The starting design is a 119-residue nanobody against human thioredoxin domain-containing protein 8, and modelling cannot settle how it sits on that target.

Starting design: EVQLVESGGGLVQAGGSLRLSCAASGFTFSTEDDYWYRQAPGKQRVVVASISNRGRTEYSNSVKGRFTISRDNAKNTVYLQMNSLKPEDTAVYYCARHTHDDSIFYIHWGQGTQVTVSS

Target: MVQIIKDTNEFKTFLTAAGHKLAVVQFSSKRCGPCKRMFPVFHAMSVKYQNVFFANVDVNNSPELAETCHIKTIPTFQMFKKSQKVTLFSRIKRIICCYRSGFMSNLIFEFCGADAKKLEAKTQELM

The two are predicted to dock like this:
């Protein structure tokens, strides 16, 4: 199921609970049309992929968390996994996000936009 | 890129008024939603007022009836009129703008302006 994350402490707890499993986080807002199109897709994926952790962060309710994670656009999907595989992109982003929040999990992939096919393909690849 | 610069903050006595301004510059998309947030010491930043691209306004319960958000599109400026100020309104106030294309909303933040309400 999709967990609602309201602050940095809940975000840290979520990533810790995911452990070595893939965690997928959607940054969104209620007024965002593209975000609204992705909510049912994200929910359906959370039912389909029960070994993957799914969460949503509303950038209006959690602006400091969105800033810490360097969210400039929505919807944005960030994928985290503890020390399995590190891409060049995740190495760059990992330092900034982990420094600010003290997270134990690595950001291994990020993309922006309401692209359901890309979201599912990357979830399958990285799970 | 859109830049947002807040001004109009300062020290004011309880019961007083302030008007905050948020000047935007750079290219904007066709859809703009504007927000005022505030962050009191030791607290999380929260939305206090918003105005949609069509002019619909919303307010938190703590400021409803006392604060008014407005937008002057010709000056590309968003305002927050704050009346009947209380010490609990003391905070750093931030403006934010969400701009939009077909698939992505862009989020822009101002740097903040301090409002201090003395009792």
């Amino acid at each position: 199921m999709v967990q609602i994350i309201k602050d940095t402490n809940e975000f840290k707890t979520f990533l810790t609970a995911a452990g070595h499993k893939l965690a997928v986080v959607q940054f969104s807002s209620k007024r965002c049309g593209p975000c609204k199109r992705m909510f049912p897709v994200f929910h359906a994926m959370s039912v389909k992929y029960q070994n993957v952790f799914f969460a949503n962060v509303d950038v209006n309710n959690s602006p400091e968390l969105a800033e810490t994670c360097h969210i400039k656009t929505i919807p944005t999907f960030q994928m985290f996994k503890k020390s399995q595989k590190v891409t060049l992109f995740s190495r760059i982003k990992r330092i900034i996000c982990c420094y600010r929040s003290g997270f134990m999990s690595n950001l291994i992939f990020e993309f922006c936009g309401a692209d359901a096919k890309k979201l599912e393909a990357k979830t399958q690849e990285l799970m | 890129e859109v830049q947002l610069v807040e001004s109009g903050g300062g020290l004011v006595q309880a019961g007083g008024s302030l008007r905050l301004s948020c000047a935007a510059s750079g290219f904007t998309f066709s859809t703009e939603d504007d927000y005022w947030y505030r962050q009191a010491p030791g607290k999380q930043r929260v939305v206090v007022a918003s105005i949609s691209n069509r002019g619909r306004t919303e307010y938190s319960n703590s400021v409803k009836g006392r604060f008014t958000i407005s937008r002057d599109n010709a000056k590309n400026t968003v305002y927050l009129q704050m009346n009947s100020l209380k010490p609990e309104d003391t905070a750093v106030y931030y403006c934010a703008r969400h701009t939009h294309d077909d698939s992505i909303f862009y989020i822009h933040w101002g740097q903040g302006t301090q409002v201090t309400v003395s009792s």

Every structure and outcome here is computed, and none has been checked by experiment. Residues are numbered sequentially along each chain, without an antibody scheme, and belong to the binder unless marked as the target's. Each round compares a variant with the incumbent, the best design so far.

Round 1 makes Asp102Asn and Tyr106Ile in CDR3, the third binding loop, where neither old residue has reliable contacts. Once they are made, the predicted interaction is probably undermined, and the start remains the incumbent. The variant's placement is also uncertain, so contacts offer no explanation.

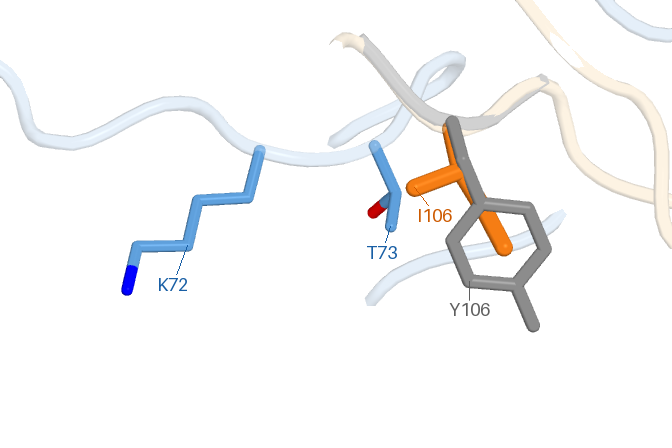
Tyr106Ile is shown with target Lys72 and Thr73, with the old side chain gray, the new one orange and target residues blue. The close-ups each come from a single predicted structure, whose polar contacts are dashed; a bond that most other predictions lack is treated as absent in the text.

Round 2 tries Tyr35Leu in CDR1, again with no known partners for the old residue. With leucine introduced, predicted affinity holds about steady. There is still no dependable pose to interpret, and the incumbent stays.

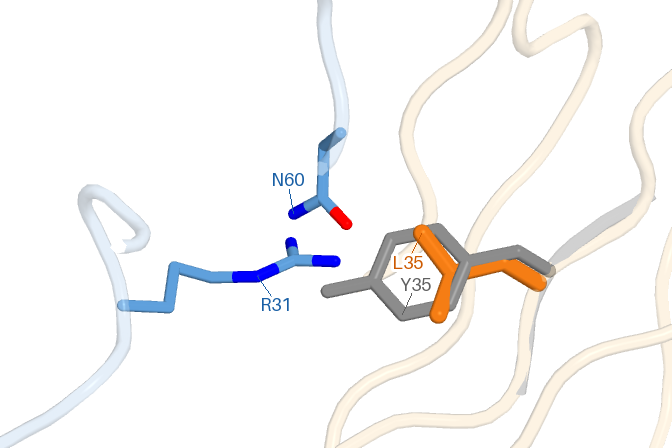
Tyr35Leu appears with target Arg31 and Asn60.

Round 3 combines Arg56Ser in CDR2 with Ser103Asp and Ile107Leu in CDR3, all at positions whose contacts are undefined. Binding is predicted to be far better, and the variant becomes the incumbent. Asp103 forms a salt bridge with target Arg37. Leu107 nestles among target Val59, Ile71, Lys72 and Ile74, sharing a backbone hydrogen bond with that lysine, while Ser56 has no consistent partner. A charge pair and a nonpolar anchor plausibly hold CDR3 in place, though no replacement is tested alone.

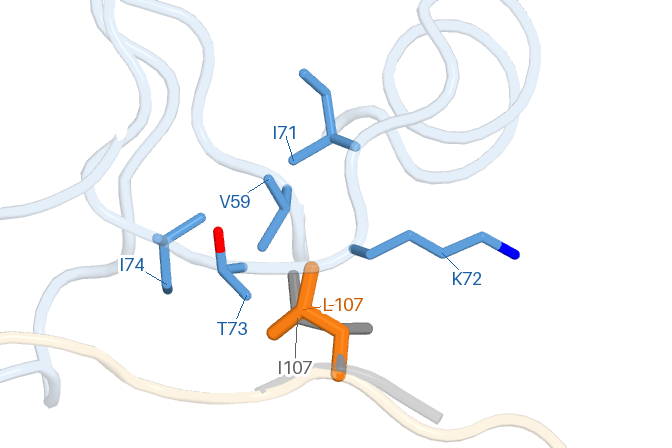
Ile107Leu is drawn with target Val59 and Ile71 through Ile74.

Round 4 pairs Asp33Glu in CDR1 with Tyr106Asn. Asp33 grazes target Arg31, and Tyr106 rests on target Thr73. Once both are made, the modelled interaction is severely undermined, and the pair is dropped. The binder no longer has a reliable placement. Small, polar asparagine may substitute poorly for the ring, but this round cannot separate the two replacements.

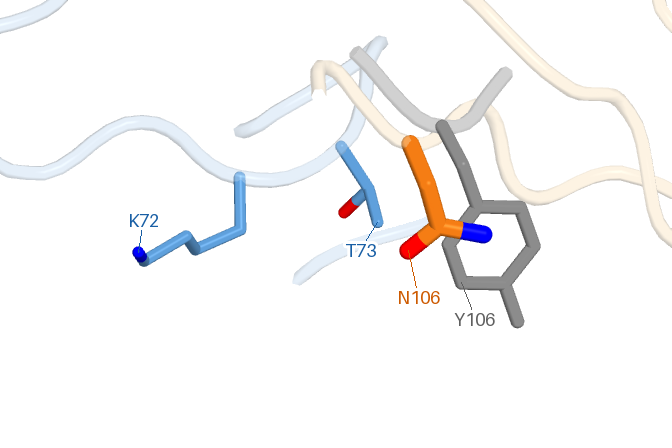
Tyr106Asn is shown with target Lys72 and Thr73.

Round 5 makes Asp33Glu alongside His100Ile in CDR3. Asp33 skims target Arg31, and His100 has no stable contact. With these introduced, predicted affinity rises sharply, giving a new incumbent. Glu33 lies against target Arg31 and forms a salt bridge, although Ser50 loses its hydrogen bond to that arginine. Glutamate's extra methylene probably brings the charge within reach. Ile100 finds no steady partner, but it may contribute indirectly. The result also shifts suspicion in round 4 toward Tyr106Asn.

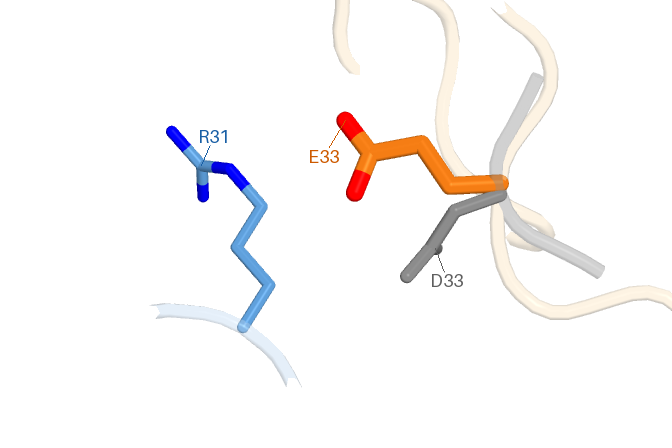
Asp33Glu appears with target Arg31.

Round 6 tests Tyr35Ser, replacing a ring that leans on target Asn60 and hydrogen-bonds to it. Predicted binding is far weaker, so Tyr35 stays. The pose becomes uncertain again. Serine keeps a hydroxyl but is probably too short to supply either the bond or the packing. Leucine's neutrality in round 2 may simply mean there was no settled interface to lose.

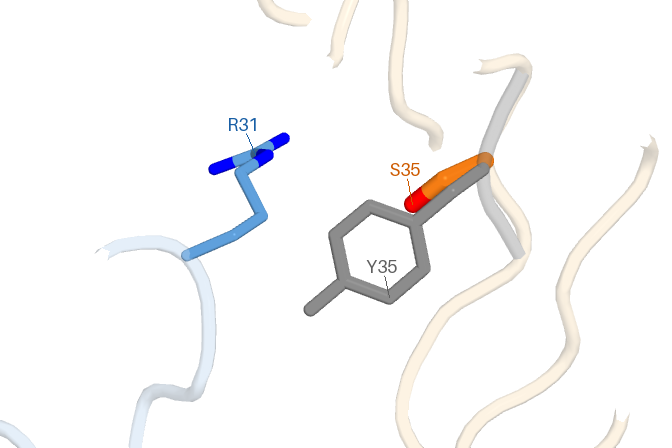
Tyr35Ser is drawn with target Arg31, with the old binder laid onto the new pose.

Round 7 makes Phe105Val in CDR3. Phe105 touches target Arg31, Cys32, Pro34 and Ile74, with a backbone hydrogen bond to the last. Once valine is in place, the predicted interaction is strengthened, and this variant takes over. Val105 keeps all of those contacts except the arginine, and Ile100 now meets target Pro34. A compact, branched side chain may let the loop settle closer while suiting an extended backbone.

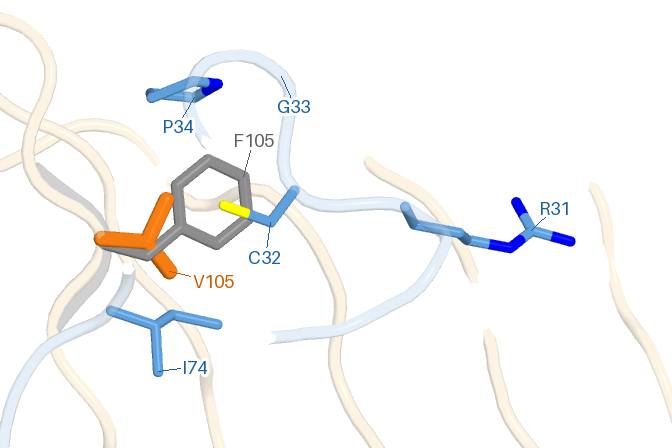
Phe105Val is shown with target Arg31 through Pro34 and Ile74.

Round 8 combines Glu33Leu and Val105Ala. Glu33 pairs with target Arg31, while Val105 sits against target Cys32, Pro34 and Ile74. With both introduced, computed affinity falls steeply, and neither is kept. Leu33 touches the arginine without a salt bridge, and Ala105 retains only the isoleucine contacts. Asp103 gains a backbone hydrogen bond with target Ala114, but in the framework Tyr37 and Val47 lose contacts with target Asn60, and Arg45 loses one with target Glu64. Lost charge and lost bulk could both be responsible.

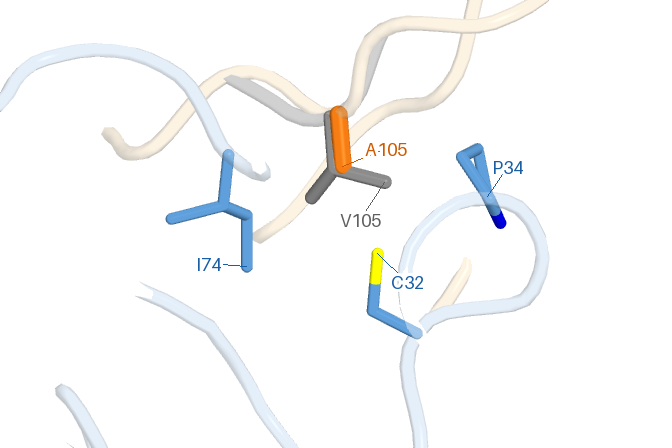
Val105Ala appears with target Cys32, Pro34 and Ile74.

Round 9 tries Glu32Leu in CDR1 and Ile104Thr in CDR3. Glu32 brushes target Arg31, Cys32 and Gly33, and Ile104 rests on target Thr73. Predicted binding is essentially unchanged, so the incumbent stands. Thr104 keeps that packing, and Leu32 only grazes the arginine. Arg54 comes near the like charge of target Arg31, and Ile100 leaves target Pro34. Both replaced positions seem tolerant, perhaps because their contacts demand little specific chemistry.

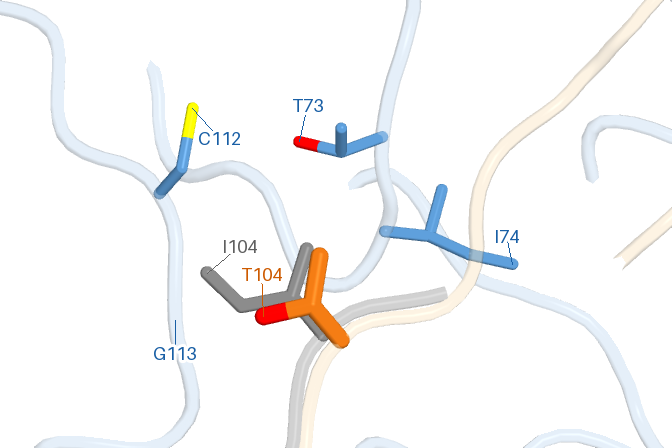
Ile104Thr is drawn with target Thr73, Ile74, Cys112 and Gly113.

Round 10 joins Ile104Thr to Tyr106Val, replacing two residues that lie on target Thr73. Once they are made, the modelled interaction is roughly preserved, and the incumbent stays. Thr104 shifts to target Cys112, while Val106 still covers target Thr73. Asp103 gains a hydrogen bond to the backbone of target Ala114, and Val47 and Ile100 lose their packing. Position 106 apparently can manage without an aromatic ring.

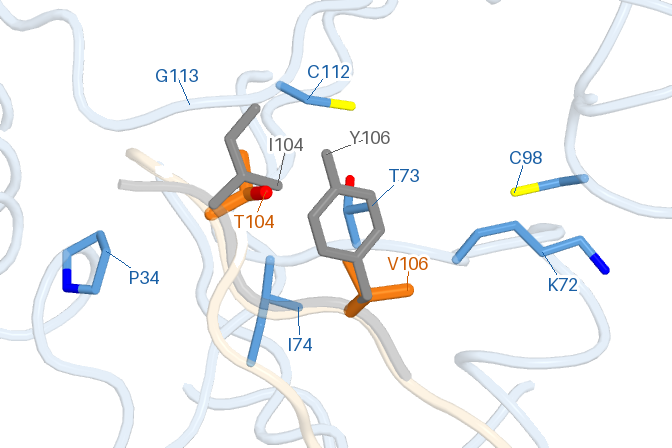
Ile104Thr and Tyr106Val are shown with target residues including Thr73 and Cys112.

Round 11 makes Glu58Trp in CDR2 and Asp103Val. The old acids form salt bridges with target Arg31 and Arg37, respectively. Binding is predicted to weaken, and the variant is set aside. Trp58 has no lasting contact, Val103 meets target Ala114 through packing and a backbone hydrogen bond, and Glu32 settles on target Cys32. These gains probably fail to repay the lost charge pairing.

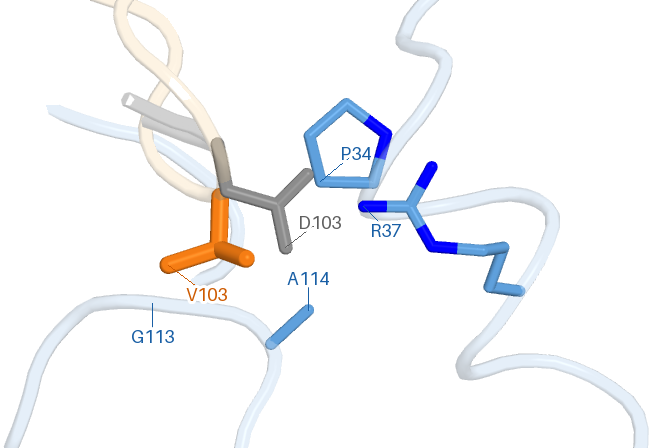
Asp103Val appears with target Pro34, Arg37, Gly113 and Ala114.

Round 12 introduces Glu32Tyr and Glu33Tyr. Glu32 lightly touches target residues 31 to 33, and Glu33 bridges to target Arg31. With the tyrosines in place, expected affinity falls a long way, so both glutamates stay. Tyr32 finds no regular partner, and Tyr33 lies against the arginine. Tyr35 gains a hydrogen bond to that same residue, while Val47 and Ile100 lose their packing. As in round 8, neutral bulk at position 33 seems a poor substitute for charge.

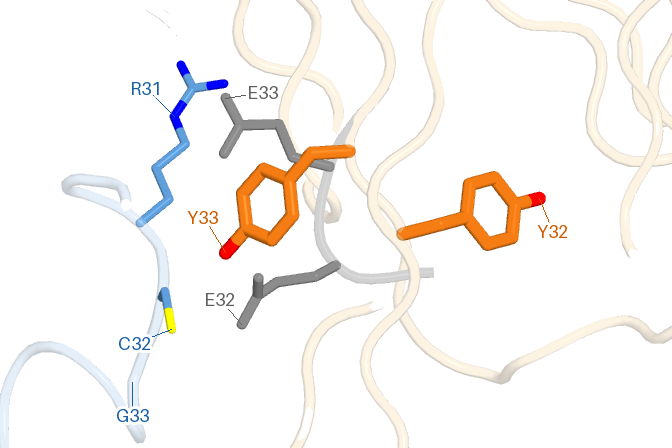
Glu33Tyr and Glu32Tyr are drawn with target Arg31, Cys32 and Gly33.

Round 13 combines Glu58Gln, Asp103Gln and Val105Tyr. The acids pair with target Arg31 and Arg37, and the valine contacts target Cys32, Pro34 and Ile74. Once all three are made, the predicted interaction is greatly undermined, and none carries forward. Gln58 only brushes its arginine, and Gln103 trades its salt bridge for a hydrogen bond. Tyr105 keeps valine's contacts and hydrogen-bonds to the backbone of target Arg31. Gln44 gains a bond to target Asp7, but Ile100 leaves target Pro34. Neutralized charges, crowding by the ring, or both may explain the decline.

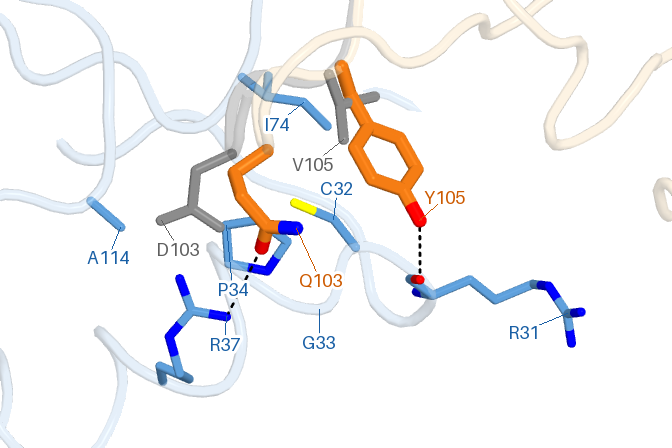
Val105Tyr and Asp103Gln are shown with target residues including Arg31, Pro34, Arg37 and Ile74.

Round 14 pairs Glu32Leu with Glu58Asp. Glu32 skims target residues 31 to 33, and Glu58 forms a salt bridge with target Arg31. With both introduced, predicted affinity rises slightly, making this the incumbent. Leu32 grazes target Arg31 and Cys32, and Asp58 has no consistent contact, so the contacts do not explain the gain. The bridge from position 58 looks dispensable, which points toward the other changes in rounds 11 and 13.

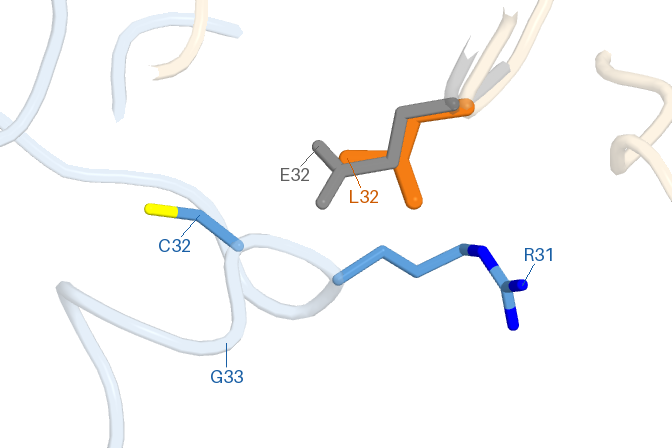
Glu32Leu appears with target Arg31, Cys32 and Gly33.

Round 15 makes Ser52Glu in CDR2 and Leu107Asn. Ser52 just reaches target Arg31, while Leu107 sits among target Val59, Ile71, Lys72 and Ile74. Predicted binding is far weaker, and the incumbent holds. Glu52 rests on the arginine, and Asn107 keeps only the backbone bond to the lysine. Gln44 and His98 gain contacts with target Glu64 and Asn60, respectively, but Arg45 loses its salt bridge with target Glu67. A polar amide probably suits the nonpolar patch poorly, though Glu52 may share the blame.

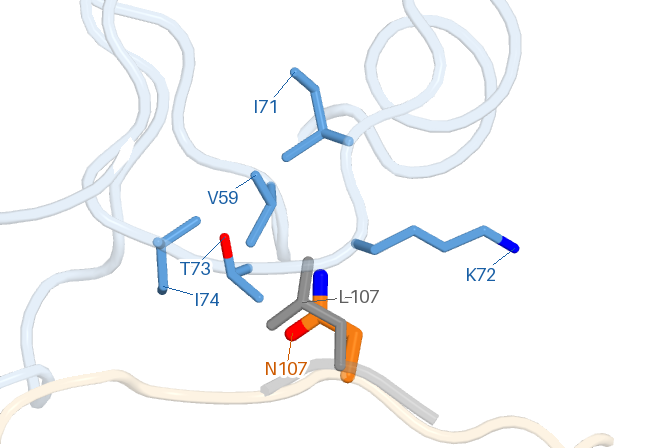
Leu107Asn is drawn with target Val59 and Ile71 through Ile74.

The best design overall is the round 14 variant, which has a confidently modelled interface and is predicted to bind far better than the start. It carries Glu32Leu, Asp33Glu, Arg56Ser, Glu58Asp, His100Ile, Ser103Asp, Phe105Val and Ile107Leu.

Final design: EVQLVESGGGLVQAGGSLRLSCAASGFTFSTLEDYWYRQAPGKQRVVVASISNRGSTDYSNSVKGRFTISRDNAKNTVYLQMNSLKPEDTAVYYCARHTIDDDIVYLHWGQGTQVTVSS

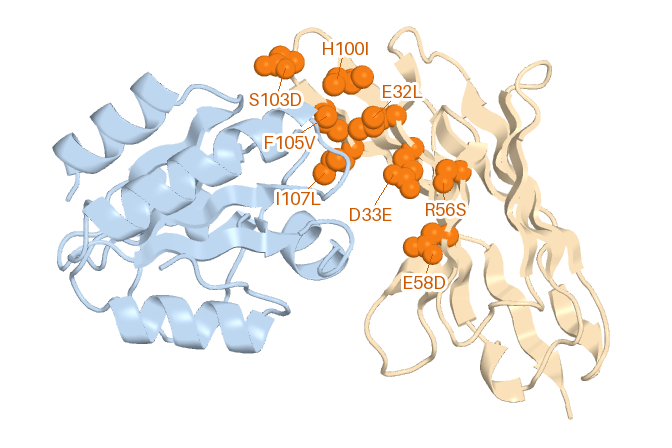
The whole final complex shows the target in pale blue and the binder in pale orange, with side chains that differ from the start as orange spheres.

Against this target, the predictions favor a CDR3 whose backbone pairs with target Lys72 and Ile74, with leucine at 107 filling the nonpolar patch and compact valine at 105. They favor acids facing two target arginines: Glu33 for Arg31 and Asp103 for Arg37. Tyr35 supplies a ring and a hydrogen bond to target Asn60, supported by framework Tyr37, Gln39, Arg45, Val47 and Trp109 along the target surface from Asn60 to Glu67. Positions 32 and 104 look more forgiving. The clearest thing to avoid is shrinking Tyr35 to serine. Combined replacements also argue against neutral residues at 33 or 103, asparagine at 106 or 107, and very small or bulky side chains at 105.